# An antibody Fv against a putative Bacteroidota endonuclease

We start with an antibody Fv that sits on the C-terminal portion of a putative endonuclease from Bacteroidota.

The starting design: VH: QVQLVQSGAEVKKPGSSVKVSCKASGGSFEYDVMSWVRQAPGQGLEYLGEVDIDTGKTNYNKKFKGRVTITADKSTSTAYMELSSLRSEDTAVYYCARNKERYFGYRNPFAYWGQGTMVTVSS VL: DVVMTQSPLSLPVTLGQPASISCRSSQSLLKLNGNTYLNWFQQRPGQSPRRLIYKVSNRDSGVPDRFSGSGSGTDFTLKISRVEAEDVGVYYCMQNSYTPYTFGQGTKLEIK

The target, possibly one domain of the full protein: MKSHNYFVYITTNPSKTVLYVGVTNDLVHRLEQHKENRGKPETFAGRYFCYKLLYYERYTYVQHAIDREKELKSWSREKKVDLIKSENPYLRFLRADP

Co-folded model of the target and the binder:
């Protein structure tokens, strides 16, 4: 039984030109929200169509996830891509369901 | 249950090509990475390359200088490795190996291995 | 290419005693995500290789708990706490942090 999961994740648009870094306690639901919000200008992920998952990290302590999210947001695109390729070298769009 | 069944043994002349097949069952073939490794008689293991079946992208060991081609056919759940311009030193057992893919793209290659295909190159 | 060096290459062991195999890489295997992609394989006589350990210390399903892996950076170890007759074979370390993926030379474990 999982009781405490926090995810730091990276999504992209279908053409893989824009990256979005986020944190959530429910990755499946959050990705559905990103897809529903495509094209809506109120958020960065909505405005830039960043609903396709490329990468995630799992944490049991929320502050570690928040700190990691802040770190990733400060990185260049190149460094984020290098991180993604460490686990997803072919940049496939990932499924979030178990 | 994941299984990898390879094509049978081959005897080839120098300068020719060989194409070894690896049929997969179990798991989700289209979301896997299929890798190829060889082992010369009495020797260690040597990586040849791999194909990401979802995207069709490949990565090859540059030692083989374009002699290796790795492909996959999703409709038959079969991966292929072709080695061209064969030399006597290419005599080896060739193995396919498959990742243990999880839903979040967890990279876990070489989790399942085929039975091996002996390729003998002799003049 | 990353060179993987195993030691020893031949390991005679008395049944029931511990065994230890060393693997050293020519460069650090640590990646930006904090993972180290160092794996251990067993090849019994006449069989295909079988993965025992992935990402340094994670045992595959069905691998007995007498097998353990450890290490970091460039130095890694596979330990067998009590060697059994079925453990005879050749053991390989392999890195998949950098392409091409590379194997150590192998360590032949025998019962003396």
């Amino acid at each position: 039984m999982k009781s405490h999961n926090y995810f730091v994740y990276i999504t992209t648009n279908p053409s893989k030109t824009v990256l979005y870094v986020g944190v959530t306690n429910d990755l499946v639901h959050r990705l559905e929200q990103h897809k529903e919000n495509r094209g809506k200008p109120e958020t960065f992920a909505g405005r830039y169509f960043c609903y396709k998952l490329l990468y995630y990290e799992r944490y049991t302590y929320v502050q570690h996830a928040i700190d990691r999210e802040k770190e990733l947001k400060s990185w260049s695109r190149e460094k984020k891509v290098d991180l993604i390729k460490s686990e997803n070298p072919y940049l496939r769009f990932l499924r979030a369901d178990p | 249950q994941v299984q990898l069944v390879q094509s049978g043994a081959e005897v080839k002349k120098p300068g020719s090509s060989v194409k070894v097949s690896c049929k997969a069952s179990g798991g989700s073939f289209e979301y896997d990475v299929m890798s190829w490794v060889r082992q010369a008689p009495g020797q260690g293991l040597e990586y040849l390359g791999e194909v990401d079946i979802d995207t069709g992208k490949t990565n090859y060991n540059k030692k083989f200088k374009g002699r290796v081609t790795i492909t996959a056919d999703k409709s038959t759940s079969t991966a292929y490795m072709e080695l061209s311009s064969l030399r006597s030193e290419d005599t080896a057992v060739y193995y396919c190996a498959r990742n243990k893919e999880r839903y979040f793209g967890y990279r876990n290659p070489f989790a399942y291995w085929g039975q091996g295909t002996m390729v003998t190159v002799s003049s | 290419d990353v060179v993987m060096t195993q030691s020893p290459l031949s390991l005679p062991v008395t049944l029931g005693q511990p065994a230890s195999i060393s693997c050293r890489s020519s460069q650090s295997l640590l990646k930006l995500n904090g993972n180290t992609y160092l794996n251990w394989f067993q090849q019994r006589p006449g069989q295909s290789p079988r993965r025992l350990i992935y990402k340094v210390s994670n045992r595959d399903s069905g691998v007995p708990d007498r097998f353990s892996g450890s290490g970091s950076g460039t130095d890694f170890t596979l330990k067998i706490s009590r060697v059994e007759a079925e453990d005879v074979g050749v053991y390989y370390c392999m890195q998949n942090s950098y392409t091409p993926y590379t194997f150590g030379q192998g360590t032949k474990l025998e019962i003396k």

Binder residues are marked HC or LC, for heavy or light chain, and unmarked residues belong to the target. Numbering runs sequentially along each chain and follows no antibody scheme. Every structure and binding effect here comes from computation, with nothing measured.

On a target loop, HC E50 hydrogen-bonds to Y90 and HC D52 forms a salt bridge with R92. On the preceding helix, HC R107 and LC Y37 hydrogen-bond to S86 and E87. Toward the target's tail, HC Y103 lies against P98. Each design mutates the best so far, which we call the incumbent.

## The heavy-chain loops and LC Y37

We begin with HC Y103K/F104E/Y106D and LC Y37N, and predicted binding is reduced. Charges replace aromatic rings, including those covering L27, Y56, A96 and P98, while asparagine may be too short to keep the bonds of LC Y37. No reliable pose emerges, so both explanations are inferences.

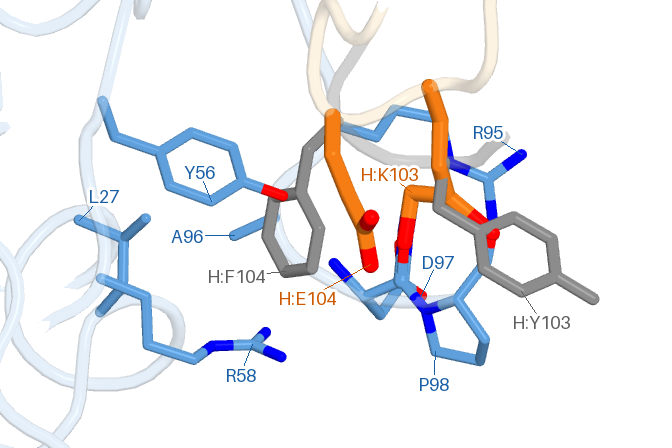
HC F104E/Y103K near Y56, A96 and P98, with old side chains in gray, new ones in orange and target residues in blue. Throughout, dashed lines are the polar contacts of just the one model drawn; only those that persist from model to model count as bonds in the text.

Next, HC D32S/G105A with LC Y37R scores below the incumbent. The two HC positions only graze the target beforehand, which makes the tyrosine bonded to S86 and E87 the likelier loss. The mutant's placement is too uncertain to confirm that.

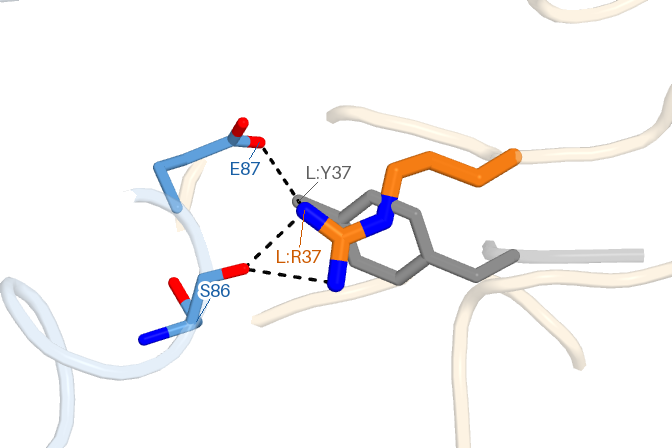
LC Y37R beside target S86 and E87.

With HC Y31F/D52E/G105L, predicted affinity falls. Glutamate keeps the charge that pairs with R92 but adds length, and leucine adds bulk where glycine skirts E87 and L94. Either could disturb the fit, though we have no dependable structure to check.

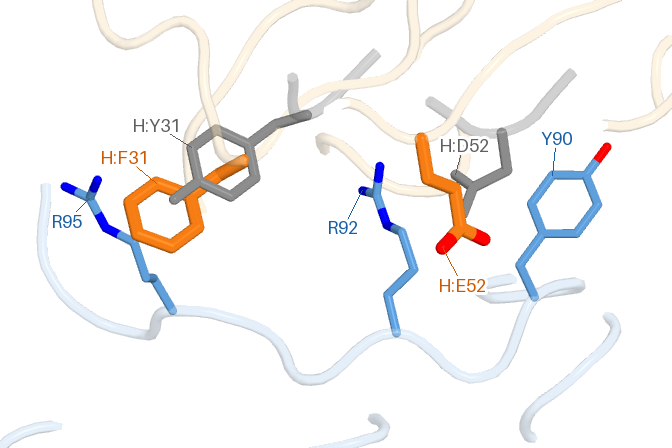
HC Y31F/D52E with target Y90, R92 and R95.

HC D52W/T55Y is predicted to be deleterious. It removes the acidic partner of R92 and puts two large rings near Y90. Lost charge pairing and crowding are both plausible, but the pose is unresolved, and the starting design remains the incumbent.

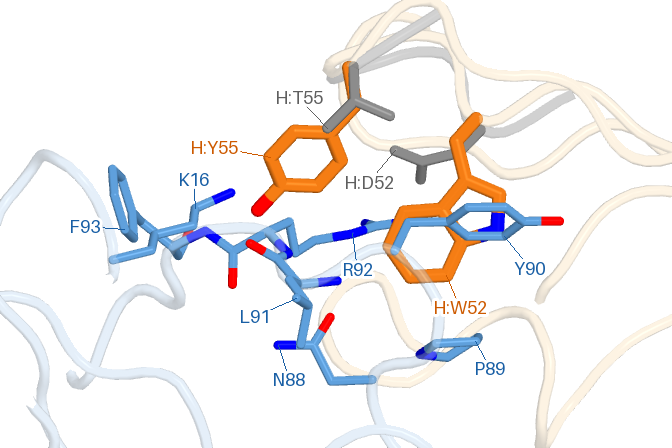
HC D52W/T55Y laid onto the earlier design's pose, near target Y90 and R92.

## Around the target's S86 to R92 segment

Now take a single mutation, HC E101Y: the modelled interaction gets stronger. The glutamate has no lasting contact, whereas the tyrosine lies against R92, and aromatic rings pair well with arginine's flat, charged end. Elsewhere, HC Y106 settles onto E87 and LC K55 gains a salt bridge to it. Here one mutation earns the credit, and we carry it forward.

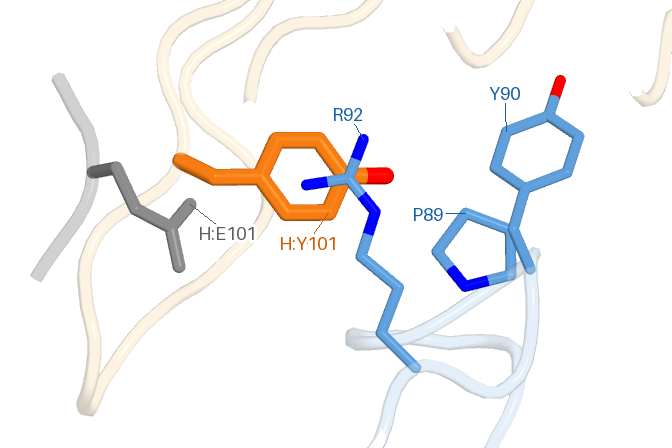
HC E101Y with target P89, Y90 and R92.

HC Y31S/Y103W/R107Y with LC Y37W leaves predicted binding essentially unchanged. HC S31 keeps the backbone hydrogen bond to R92, HC W103 still covers D97 and P98, and HC Y107 trades a bond to S86 for one to E87. LC W37 keeps its S86 bond but loses the one to E87, which gains LC N33 as a partner. The exchanges appear to balance, and the incumbent stays.

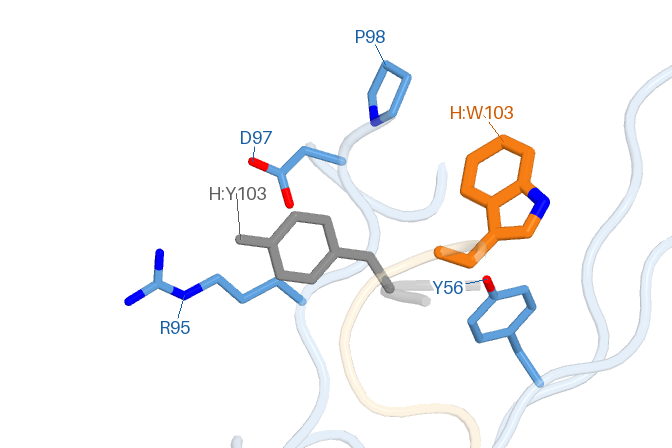
HC Y103W beside target Y56, R95, D97 and P98.

For HC E50S/D52E/D54F/R107F, predicted affinity falls sharply. The polar partners of Y90, R92 and the S86 backbone all change at once, and a phenylalanine side chain cannot hydrogen-bond as arginine does. Without a trustworthy pose, we cannot divide the blame.

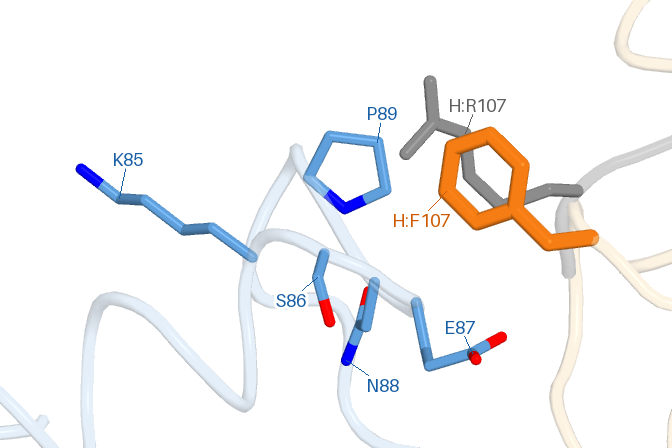
HC R107F along target K85 through P89.

HC V33I/D54Q is predicted to be neutral. Isoleucine rests on Y90 as valine does, and glutamine makes fuller contact with R92 than aspartate. That added contact brings no clear gain, so the pair is set aside.

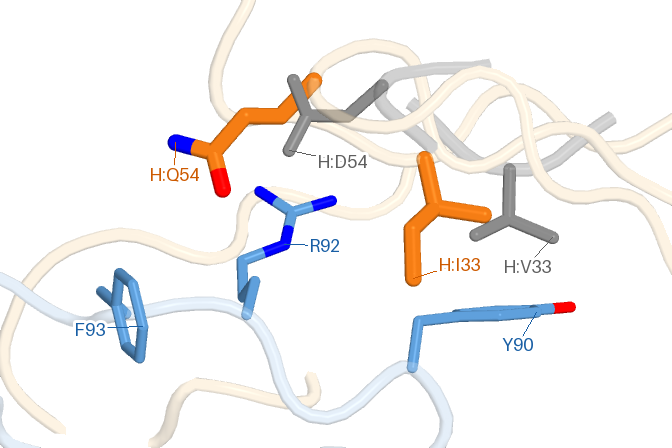
HC V33I/D54Q near target Y90, R92 and F93.

On its own, HC K57E makes the modelled interaction much weaker. The lysine lies against Y90, and the mutant cannot be placed reliably. Reversing a charge in an already acidic loop may matter in this particular background, but the contacts do not explain so large a loss.

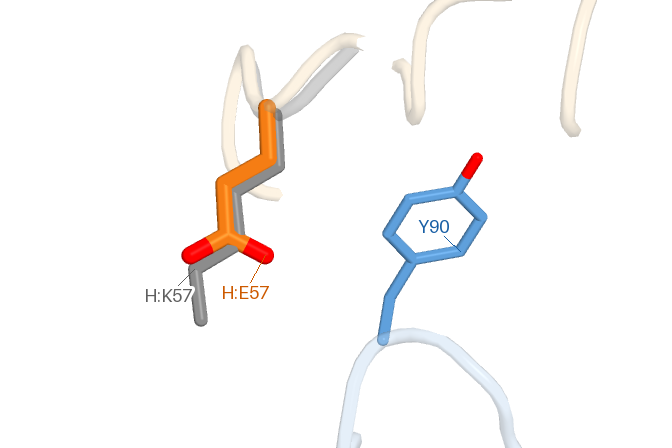
HC K57E laid onto the earlier design's pose, beside target Y90.

HC V33I/T55S scores above the incumbent and replaces it. HC position 33 touches Y90 before and after, while HC position 55 has no persistent contact either way. The contacts leave the gain unexplained, and since HC V33I also appears in a neutral pair, we cannot credit it alone.

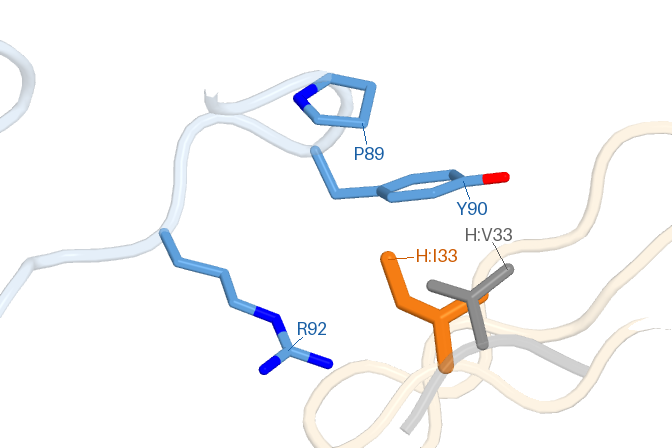
HC V33I with target P89, Y90 and R92.

## CDR-H3 and the target's strand and tail

Pair HC Y106E with LC K31Y, and predicted binding is greatly reduced. In the incumbent, HC Y106 nestles among Y55, Y56, E87 and L94 and bonds to the Y56 backbone, while LC K31 touches S86. Glutamate would give up that aromatic surface and might repel E87. No credible pose results, and the LC mutation may contribute too.

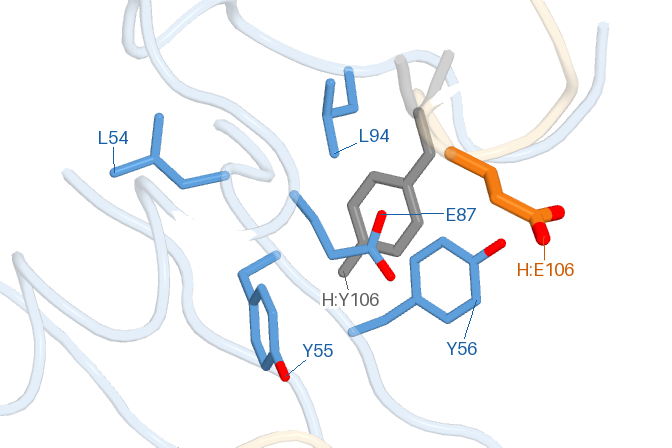
HC Y106E among target Y55, Y56, E87 and L94.

With HC D54Q/R102Y/Y103H, predicted affinity rises. HC H103 lies on R95 and bonds to it backbone to backbone, replacing the tyrosine's contacts with Y56, D97 and P98. HC Q54 leans on R92, and HC position 102 still has no steady partner. The new contacts may outweigh those that HC F104 and HC Y106 lose with Y56. All three mutations go forward.

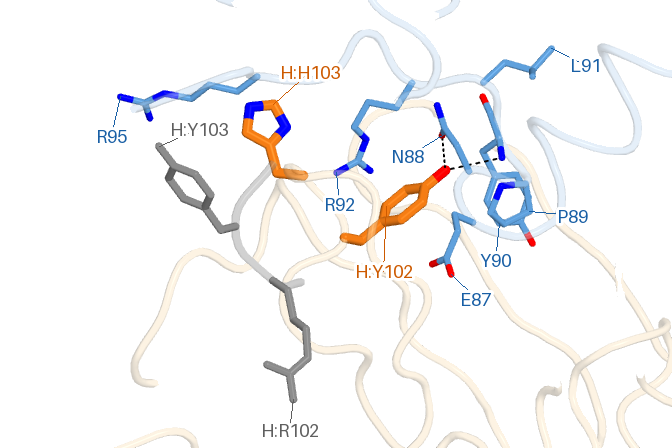
HC Y103H/R102Y, with the old binder laid onto the new pose, near target E87, R92 and R95.

HC I33E/Y101D/H103Y scores below this incumbent. HC E33 adds a salt bridge to R92, HC position 101 has no stable contact before or after, and HC Y103 returns to D97 and P98 as neighbouring contacts with Y56 reappear. However, the R95 backbone bond goes, as does a salt bridge between LC K31 and D82. Those losses may count for more than the gains.

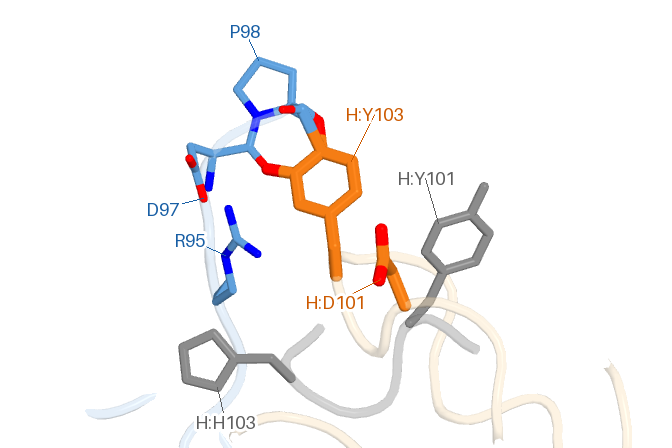
HC H103Y/Y101D, with the old binder laid onto the new pose, near target R95, D97 and P98.

## The Y90 loop and its surroundings

HC S28N/M34I/K57E/K100P is predicted to be beneficial and becomes the incumbent. Of the four positions, only HC 57 consistently meets the target, resting on Y90 with either charge. Meanwhile, HC Y101 gains packing and a hydrogen bond at E87, perhaps because the adjacent proline reshapes its loop. Notice that HC K57E, so costly alone, is accommodated here, which suggests that its effect depends on the surrounding sequence.

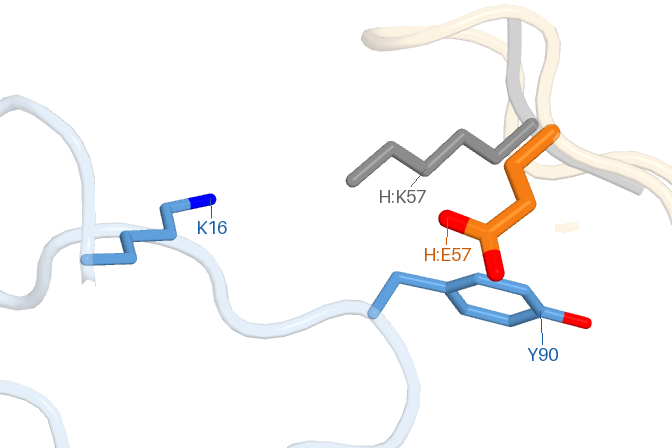
HC K57E with target K16 and Y90.

HC I33K/Y101L scores far below the incumbent. Leucine lacks the ring and hydroxyl of HC Y101, which touches R92 and hydrogen-bonds to N88 and the E87 backbone. Lysine replaces a nonpolar contact on Y90 and might repel R92. With the pose uncertain, either could be responsible.

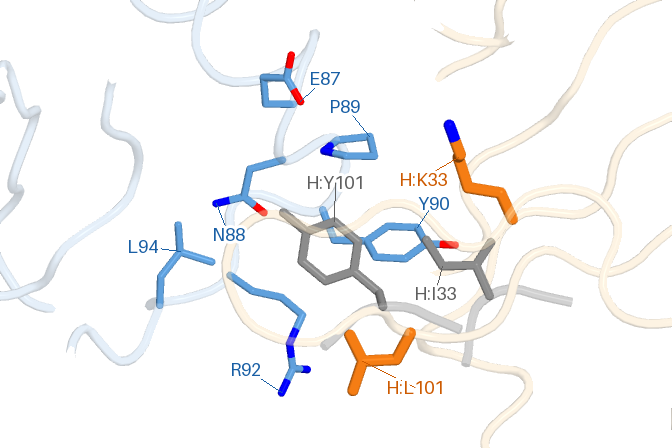
HC Y101L/I33K near target E87, N88, Y90 and R92.

## The whole interface

The best design carries HC S28N/V33I/M34I/D54Q/T55S/K57E/K100P/E101Y/R102Y/Y103H and the original LC. Its predicted binding is greatly improved over the start, and its interface is modelled with moderate confidence.

Its sequence: VH: QVQLVQSGAEVKKPGSSVKVSCKASGGNFEYDIISWVRQAPGQGLEYLGEVDIQSGETNYNKKFKGRVTITADKSTSTAYMELSSLRSEDTAVYYCARNPYYHFGYRNPFAYWGQGTMVTVSS VL: DVVMTQSPLSLPVTLGQPASISCRSSQSLLKLNGNTYLNWFQQRPGQSPRRLIYKVSNRDSGVPDRFSGSGSGTDFTLKISRVEAEDVGVYYCMQNSYTPYTFGQGTKLEIK

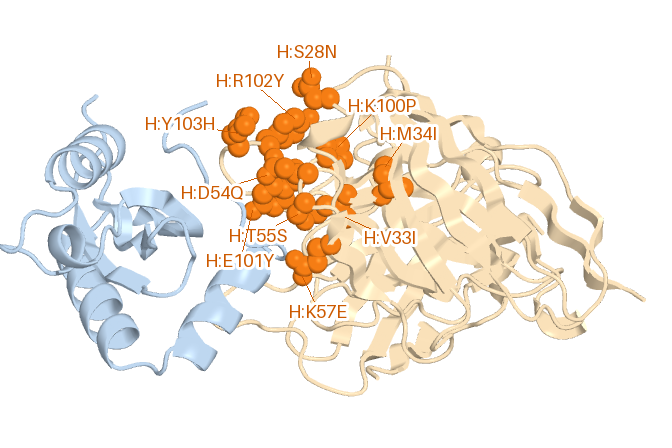
The final complex, with the target in pale blue, the binder in pale orange and side chains that differ from the start as orange spheres.

So what does this target want? Around Y90 and R92, the predictions favor keeping the acidic HC E50 and HC D52, with a branched nonpolar residue at HC 33. At S86, E87 and N88, they favor hydrogen-bond donors: HC R107, LC Y37 and especially HC Y101, the only gain traced to a single mutation. Aromatic donors at HC 107 and LC 37 are tolerated in combination. The lysines LC K31 and LC K55 complement D82 and E87. Along the strand and tail, the favored arrangement has HC H103 against R95 and aromatic rings at HC 104 and HC 106.

The predictions argue against acids in place of those rings, larger residues at HC 52, charges at HC 33, and asparagine or arginine at LC 37. Each of these warnings comes from mutations made in groups, so treat it as provisional.